The target was ComA operon protein 2 from Actinomycetota: MEIDPKNFPRDGFLELLGVEVIDLTPERCEVRLEINDTHHQPYGIVHGGVYCTLAESAASVGAVMAIGGKPAVGMSNHTDFLRSMREGTITAVATPIHVGRSSQLWEVDMTDQEGRKVAQSKVRLFNLPDGVAD

The starting binder was a nanobody, numbered here sequentially along its chain: EVQLVESGGGVVQPGGSLRLSCAASGSTVSTNVMAWYRQAPGKQRELVALILPDGRIISADSVKGRFTISRVNAKDTVYLQMNSLRPEDTALYYCYMLKVVGYEEYEYWGQGTLVTVSS

The two are predicted to dock like this:
């Protein structure tokens, strides 16, 4: 089953940051962010937390799709910052490394508008059992 | 080798309370997903409550507001406080640990402790 990206629900934090879902399948989630002043740390480069948020968002959305729309929750997020940015567009692409019965591991590659790698993440999630409300 | 040992089960009247304990050895409770499951006679095992390494708690709708999972990391012990018990809470209660190392998932279960809620 594929979920239409135009009808994908967005939480308030993703809306506040301006994160857009570009492509979504069980094997790939692509999100994009156009950088503005709200994304900057005090010295004018993109705050590291922005990359962490993109990674968490892309991996979490992908993880839910990978298990048929059932809920999964984040367990850890490890993000390496590889190249700083001040302006432009960040594209984050999440792909699964492992989709297990109880957990998932996703890799998120983040690039700037010229395709240069700016960050890379591993995001681990726990698959919630049936019948559990968060 | 990881071992989980439950205790604290027993017989209580409806409306009563019990506290279950799960002592872990061979691994730590703070770095793993810890949970309580239960299985009533003739039914499938179901999740009651879980606690994630970062401390977030998720509980089944049927026990929300009545049961609370907690842990004491220094003792490697997880608890389930059960209040306002009902006859339908009668079940064998199991402690559960999910440990993930790299790409490998390791699930551990205790032997279970019986809770009987009888009028």
């Amino acid at each position: 089953m594929e979920i239409d990206p135009k009808n994908f629900p967005r939480d308030g934090f993703l809306e506040l940051l301006g994160v857009e879902v570009i492509d979504l399948t069980p094997e790939r989630c692509e999100v994009r962010l156009e950088i503005n002043d709200t994304h900057h740390q005090p010295y004018g480069i993109v705050h590291g937390g922005v990359y962490c948020t993109l990674a968490e968002s892309a991996a979490s959305v992908g993880a839910v799709m990978a298990i048929g729309g059932k809920p999964a929750v984040g367990m850890s997020n490890h993000t390496d910052f590889l190249r700083s940015m001040r302006e432009g567009t960040i594209t984050a692409v999440a792909t699964p490394i492992h989709v297990g019965r109880s957990s998932q591991l996703w890799e998120v590659d983040m690039t700037d508008q010229e395709g240069r790698k700016v960050a890379q993440s591993k995001v681990r999630l726990f698959n919630l059992p049936d019948g559990v409300a968060d | 080798e990881v071992q989980l040992v439950e205790s604290g089960g027993g017989v209580v009247q409806p409306g009563g309370s019990l506290r279950l304990s799960c002592a872990a050895s061979g691994s730590t409770v703070s770095t793993n997903v810890m949970a309580w499951y239960r299985q009533a006679p003739g039914k499938q095992r179901e999740l009651v409550a879980l606690i994630l390494p970062d401390g977030r708690i998720i509980s089944a709708d049927s026990v929300k507001g009545r049961f609370t999972i907690s842990r004491v990391n220094a003792k490697d012990t997880v608890y389930l406080q059960m209040n306002s018990l009902r006859p339908e809470d009668t079940a064998l209660y199991y402690c559960y640990m999910l440990k993930v190392v790299g790409y490998e998932e390791y699930e551990y279960w205790g032997q279970g402790t019986l809770v009987t809620v009888s009028s």

All structures and effects on binding reported here were predicted computationally, and none was measured.

The first mutant was Y103E/E104K/Y106F, in the binder's CDR3. Y103 had rested against target I97 and L105, while E104 and Y106 had no stable partners. The mutant ranked level with the starting design, which remained the template. E103 touched target I97 and H98, and K104 and F106 stayed unengaged, suggesting that position 103 did not need an aromatic ring.

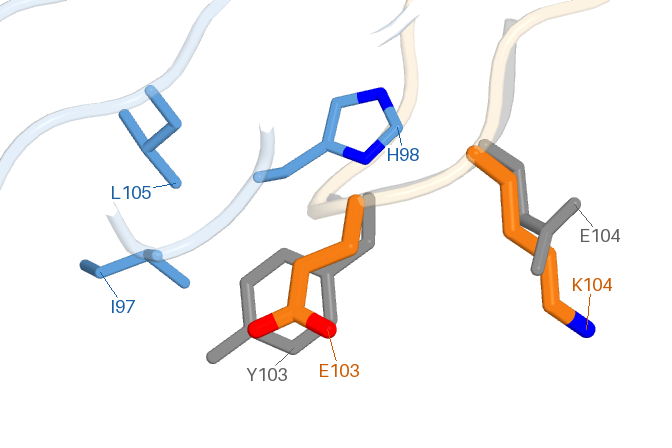
Y103E and E104K near target I97, H98 and L105, with old side chains gray, new ones orange and target residues blue. Each close-up shows one of several predicted models, with close polar atoms joined by dashes; the description keeps to bonds found in a majority of the models.

L98T/Y103S/E105Y also altered CDR3. Besides Y103, it replaced L98, which lay against target S102 and F126, and E105, which hydrogen-bonded to the S102 backbone and to S103. It ranked worse, and no reliable binding mode emerged. Losing both the leucine's nonpolar surface and the glutamate's hydrogen bond acceptors may have been responsible.

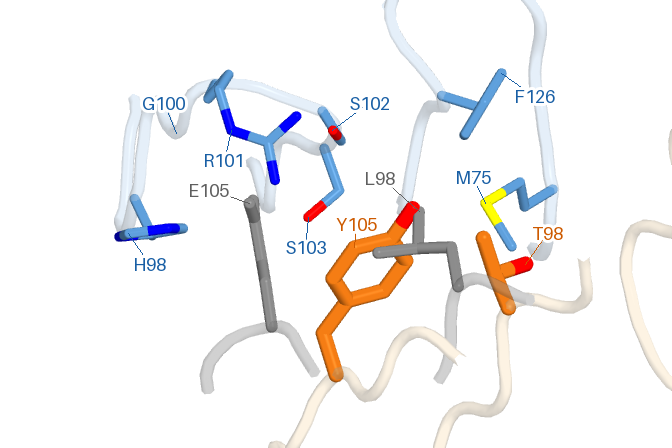
E105Y and L98T beside target S102, S103 and F126.

In L50D/L98Y/E107Y, both original leucines had contacted target F126, and E107 had formed a salt bridge with target R101 and a hydrogen bond to S102. The mutant was expected to reduce affinity, and its placement was uncertain. Aspartate probably suited the phenyl ring poorly, and tyrosine could not replace the salt bridge.

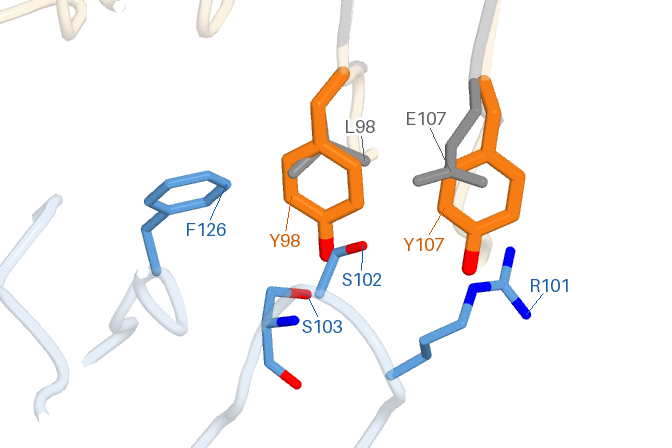
L98Y and E107Y, laid onto the template's pose, near target R101, S102 and F126.

L50H/Y96F/G102N changed the binder's L50 again, along with Y96, which grazed target S102, and G102, whose backbone hydrogen-bonded to target R124. By the score it was inferior, with no dependable pose. Histidine may have been too polar beside F126, or the loop may have needed glycine's flexibility.

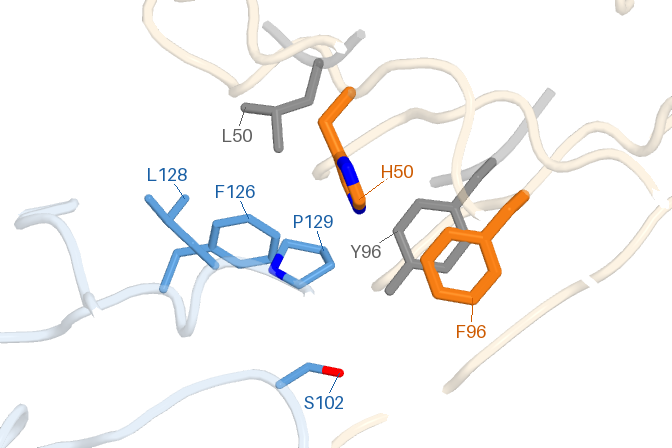
L50H and Y96F near target S102, F126, L128 and P129.

R56H/G102N/Y103R combined two CDR3 mutations with one at R56, a CDR2 residue hydrogen-bonded to the backbone of target G74. It ranked below the template and could not be docked with confidence. Histidine has less reach than arginine, and R103 might have been repelled by target R124, but neither effect was isolated.

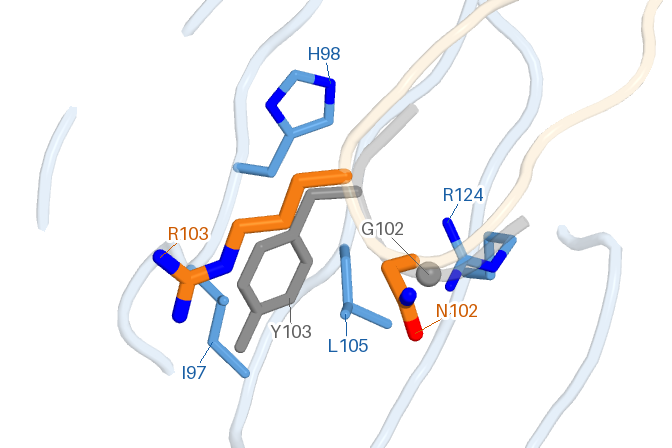
Y103R and G102N near target I97, H98, L105 and R124.

V33L/L98E/E107M replaced two binder contacts with target F126, V33 in CDR1 and L98, as well as the salt-bridging E107. Reduced affinity was predicted, and the complex was poorly defined. A carboxylate beside the phenyl ring and the loss of one beside target R101 were both plausible causes.

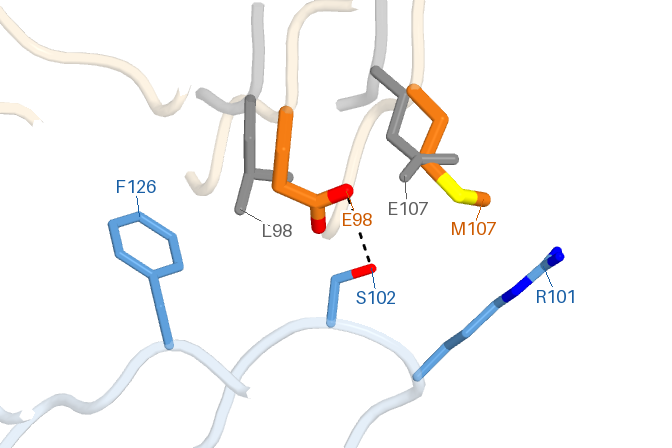
L98E and E107M near target R101, S102 and F126.

In V33I/P53T/Y103L, the original residues had touched target F126, M75 and the I97/L105 pair, respectively. The score was essentially unchanged, and the template was kept. I33 reached M75 as well as F126, T53 only brushed M75, and L103 lay against target H98. Small gains and losses may have cancelled.

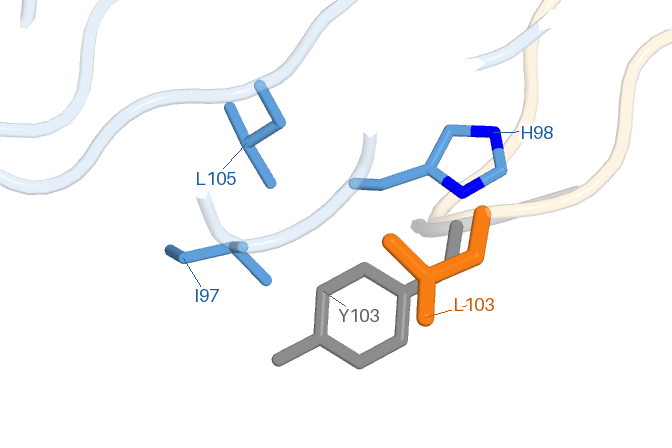
Y103L near target I97, H98 and L105.

L52Y/V100E/E105F altered L52, which sat against target F126, V100, which leaned on target R124, and the hydrogen-bonding E105. This mutant ranked worse and lacked a trustworthy pose. Although E100 could in principle pair with R124, phenylalanine at 105 could not supply the bonds to target S102 and S103.

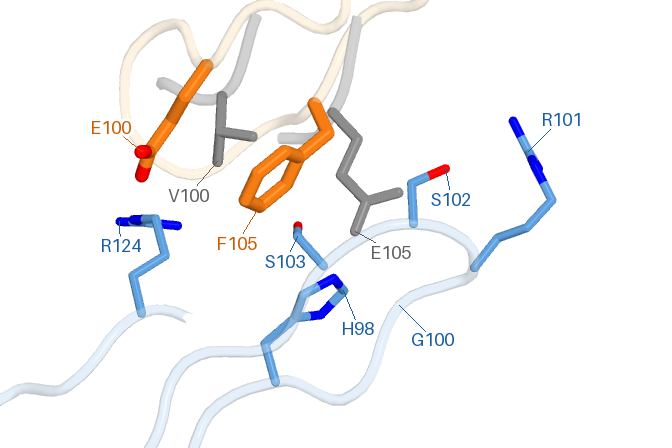
E105F and V100E, laid onto the template's pose, near target S102, S103 and R124.

L50K/V100Y/E105N again changed binder residues facing target F126, R124 and S103. It was inferior by the score, and its orientation was unresolved. Asparagine can hydrogen-bond but is shorter than glutamate and uncharged, while lysine may have put a charge into a nonpolar contact.

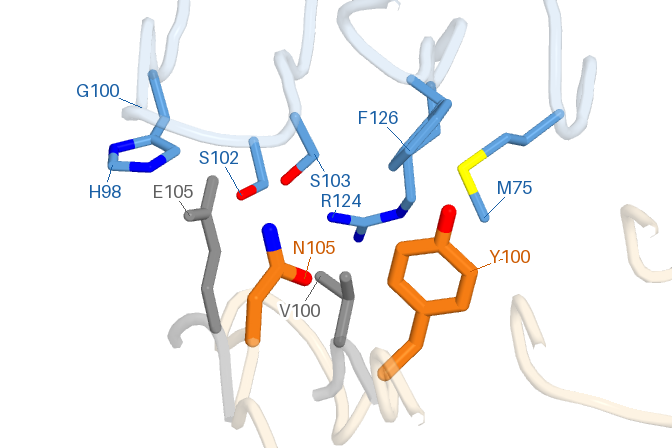
E105N and V100Y, laid onto the template's pose, near target S102, S103 and R124.

L50V/G102K/E107R replaced the binder's partners for target F126, R124 and R101, respectively. Affinity was expected to fall, and no convincing complex was obtained. Two new positive charges near the target's arginines offered a likely explanation.

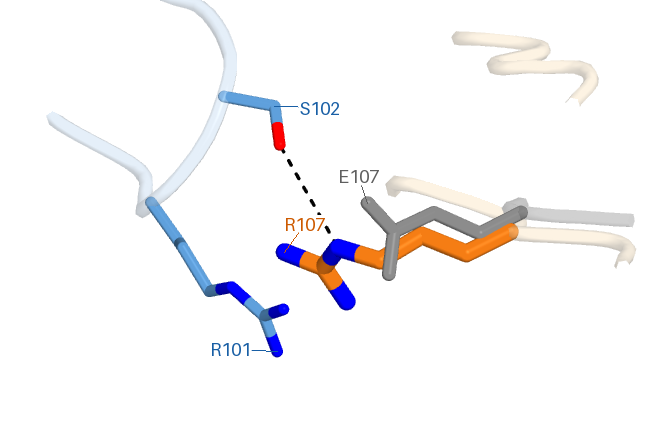
E107R beside target R101 and S102.

L52Y/L98D/Y103H exchanged two leucines that contacted target F126 and the tyrosine next to target I97. The mutant ranked worse, without a credible binding mode. Aspartate at 98 and a bulky ring at 52 could each have disturbed the packing around F126.

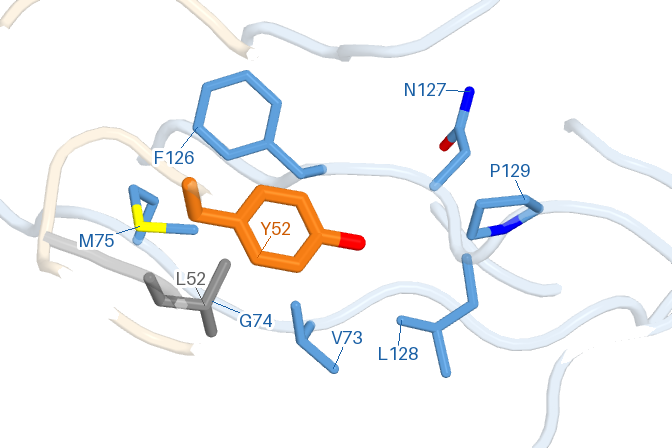
L52Y near target V73, M75, F126 and L128.

L50F/I58V/S59P was confined to CDR2, where L50 met target F126, I58 covered target V73, L128 and V132, and S59 skimmed V132 and A133. It scored as inferior, and its position on the target was uncertain. Valine offered less nonpolar surface, phenylalanine may have crowded F126, and proline may have distorted the backbone.

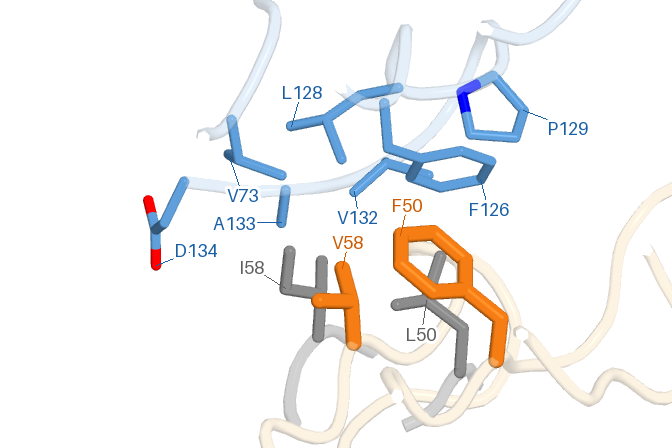
I58V and L50F near target V73, F126, L128 and V132.

V33P/L98W/Y103E changed two of the binder's contacts with target F126, one of which, L98, also met S102, together with the tyrosine on target I97 and L105. It was expected to enhance affinity and became the template. W98 spread across target M75, S103, R124 and F126, P33 touched M75 and F126, and E103 only grazed R124. The pose shifted, bringing binder L52 onto target L128 and binder I57 against D134 with a backbone hydrogen bond. Binder R56 and G102 lost their hydrogen bonds, and L47 left target V132. The broad indole ring was a plausible source of the gain, though it was not tested alone.

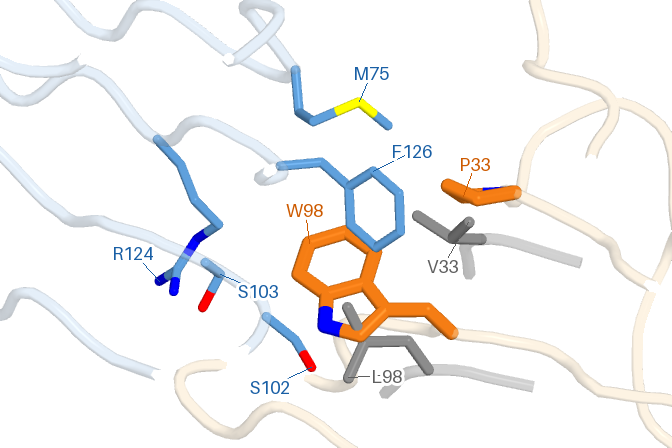
L98W and V33P near target M75, S102, S103, R124 and F126.

V29I/W98L/V100A restored leucine in place of that widely contacting tryptophan, shortened the valine on target R124 and altered V29, which had no lasting contact. It ranked worse than the new template. L98 reached only target S102 and F126, A100 still met R124, and I29 remained free. The pose moved again: binder R56 and G102 regained their hydrogen bonds and E103 met target I97, but L50, L52 and P53 lost target P129, L128 and M75, respectively. This suggested that the packing favored by tryptophan outweighed those bonds.

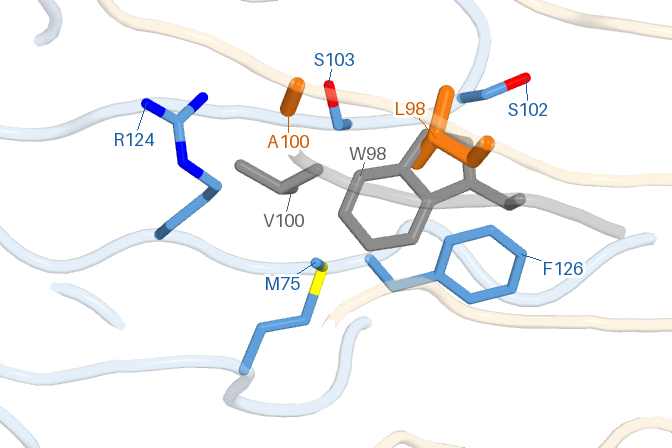
W98L and V100A near target M75, S102, R124 and F126.

In L50I/L52F/E103Q, the template's L50 had touched target F126 and P129, L52 had touched V73, F126 and L128, and E103 had brushed R124. A large reduction in affinity was predicted, with no reliable pose. Since position 103 had tolerated varied residues, the altered shapes at 50 and 52 were the likelier cause.

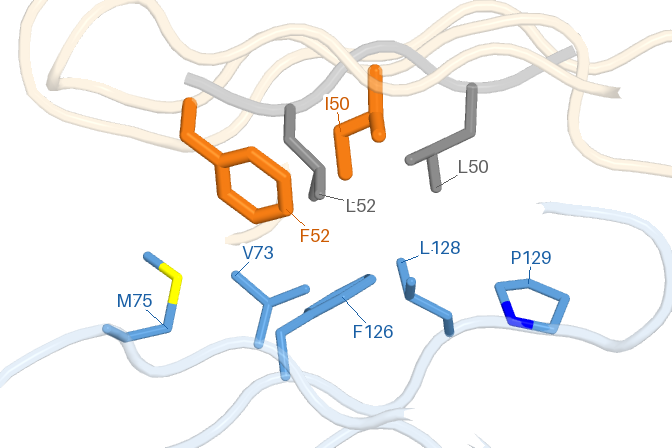
L52F and L50I near target V73, F126, L128 and P129.

P53I/Y96K/E105V replaced the proline on target M75, a tyrosine at the edge of target S102 and F126, and the glutamate bonded to target S103. The mutant ranked far worse and could not be placed confidently. Valine's side chain cannot hydrogen-bond, which may have mattered, although the other mutations could also have contributed.

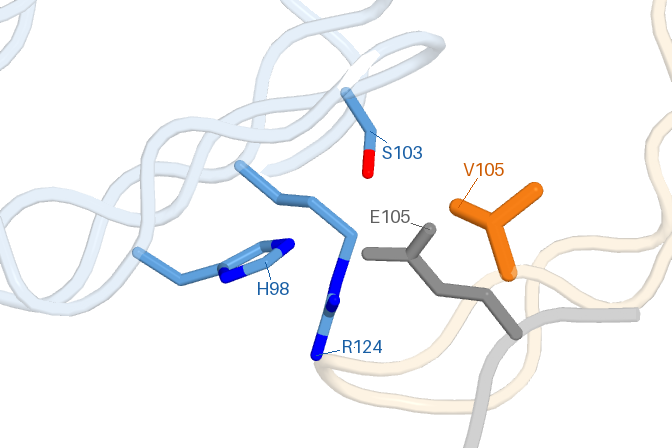
E105V, laid onto the template's pose, near target H98, S103 and R124.

I58W/Y96I/V100A altered I58, now against target L128, G131 and A133, the marginally contacting Y96, and V100 on target R124. It was far superior by the score and was carried forward. W58 lay on target V132, I96 had no steady partner, and A100 kept R124. In the shifted pose, binder L50 traded target F126 and P129 for V132, W98 gained S102 and P129, and I57 lost its backbone bond to D134. Better seating of the nonpolar face may have helped, but the contacts did not explain so large a gain or single out one mutation.

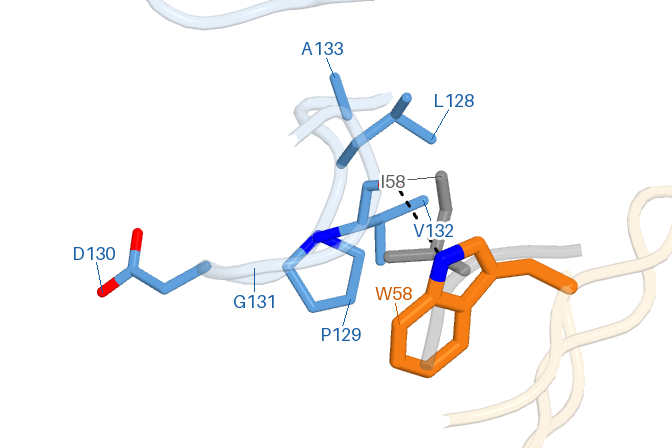
I58W near target L128, P129, G131, V132 and A133.

This mutant, V33P/I58W/Y96I/L98W/V100A/Y103E relative to the start, was the best overall, ranking far above the starting design with a confidently predicted interface: EVQLVESGGGVVQPGGSLRLSCAASGSTVSTNPMAWYRQAPGKQRELVALILPDGRIWSADSVKGRFTISRVNAKDTVYLQMNSLRPEDTALYYCIMWKAVGEEEYEYWGQGTLVTVSS

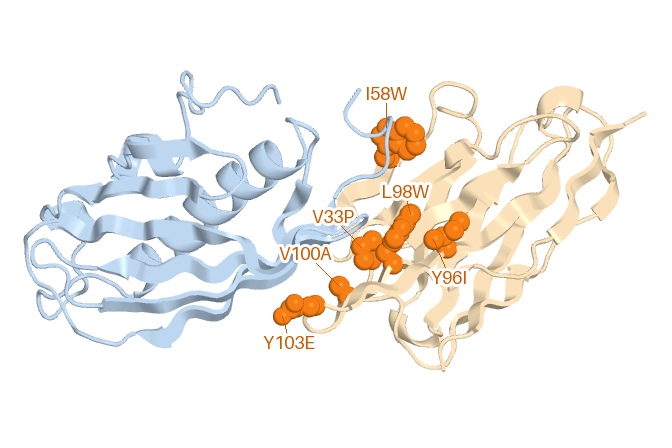
The final complex, with the target pale blue, the binder pale orange and side chains that differ from the start as orange spheres.

Overall, the predictions favored nonpolar coverage of target M75, F126, L128, P129 and V132. Binder W98, P33 and L52 surrounded F126, P33 and P53 met M75, L47 and W98 met P129, and L50 and W58 covered V132. The preferred design thus had tryptophans at 58 and 98 and kept leucines at 50 and 52.

At the polar part of the site, the predictions favored glutamate at binder position 105, which in the final complex hydrogen-bonded to target H98, S103 and the backbone from R101 to S103. Small residues suited the contact with target R124, with A100 resting against it and the G102 backbone bonding to it. Position 103, beside target I97 and H98, appeared permissive.

The predictions disfavored mutants that replaced binder L50, L52, G102, E105 or E107, put threonine, tyrosine or an acid at 98, or added positive charge near target R101 and R124. Because mutations were always made in combination, these preferences remained inferences for any single position.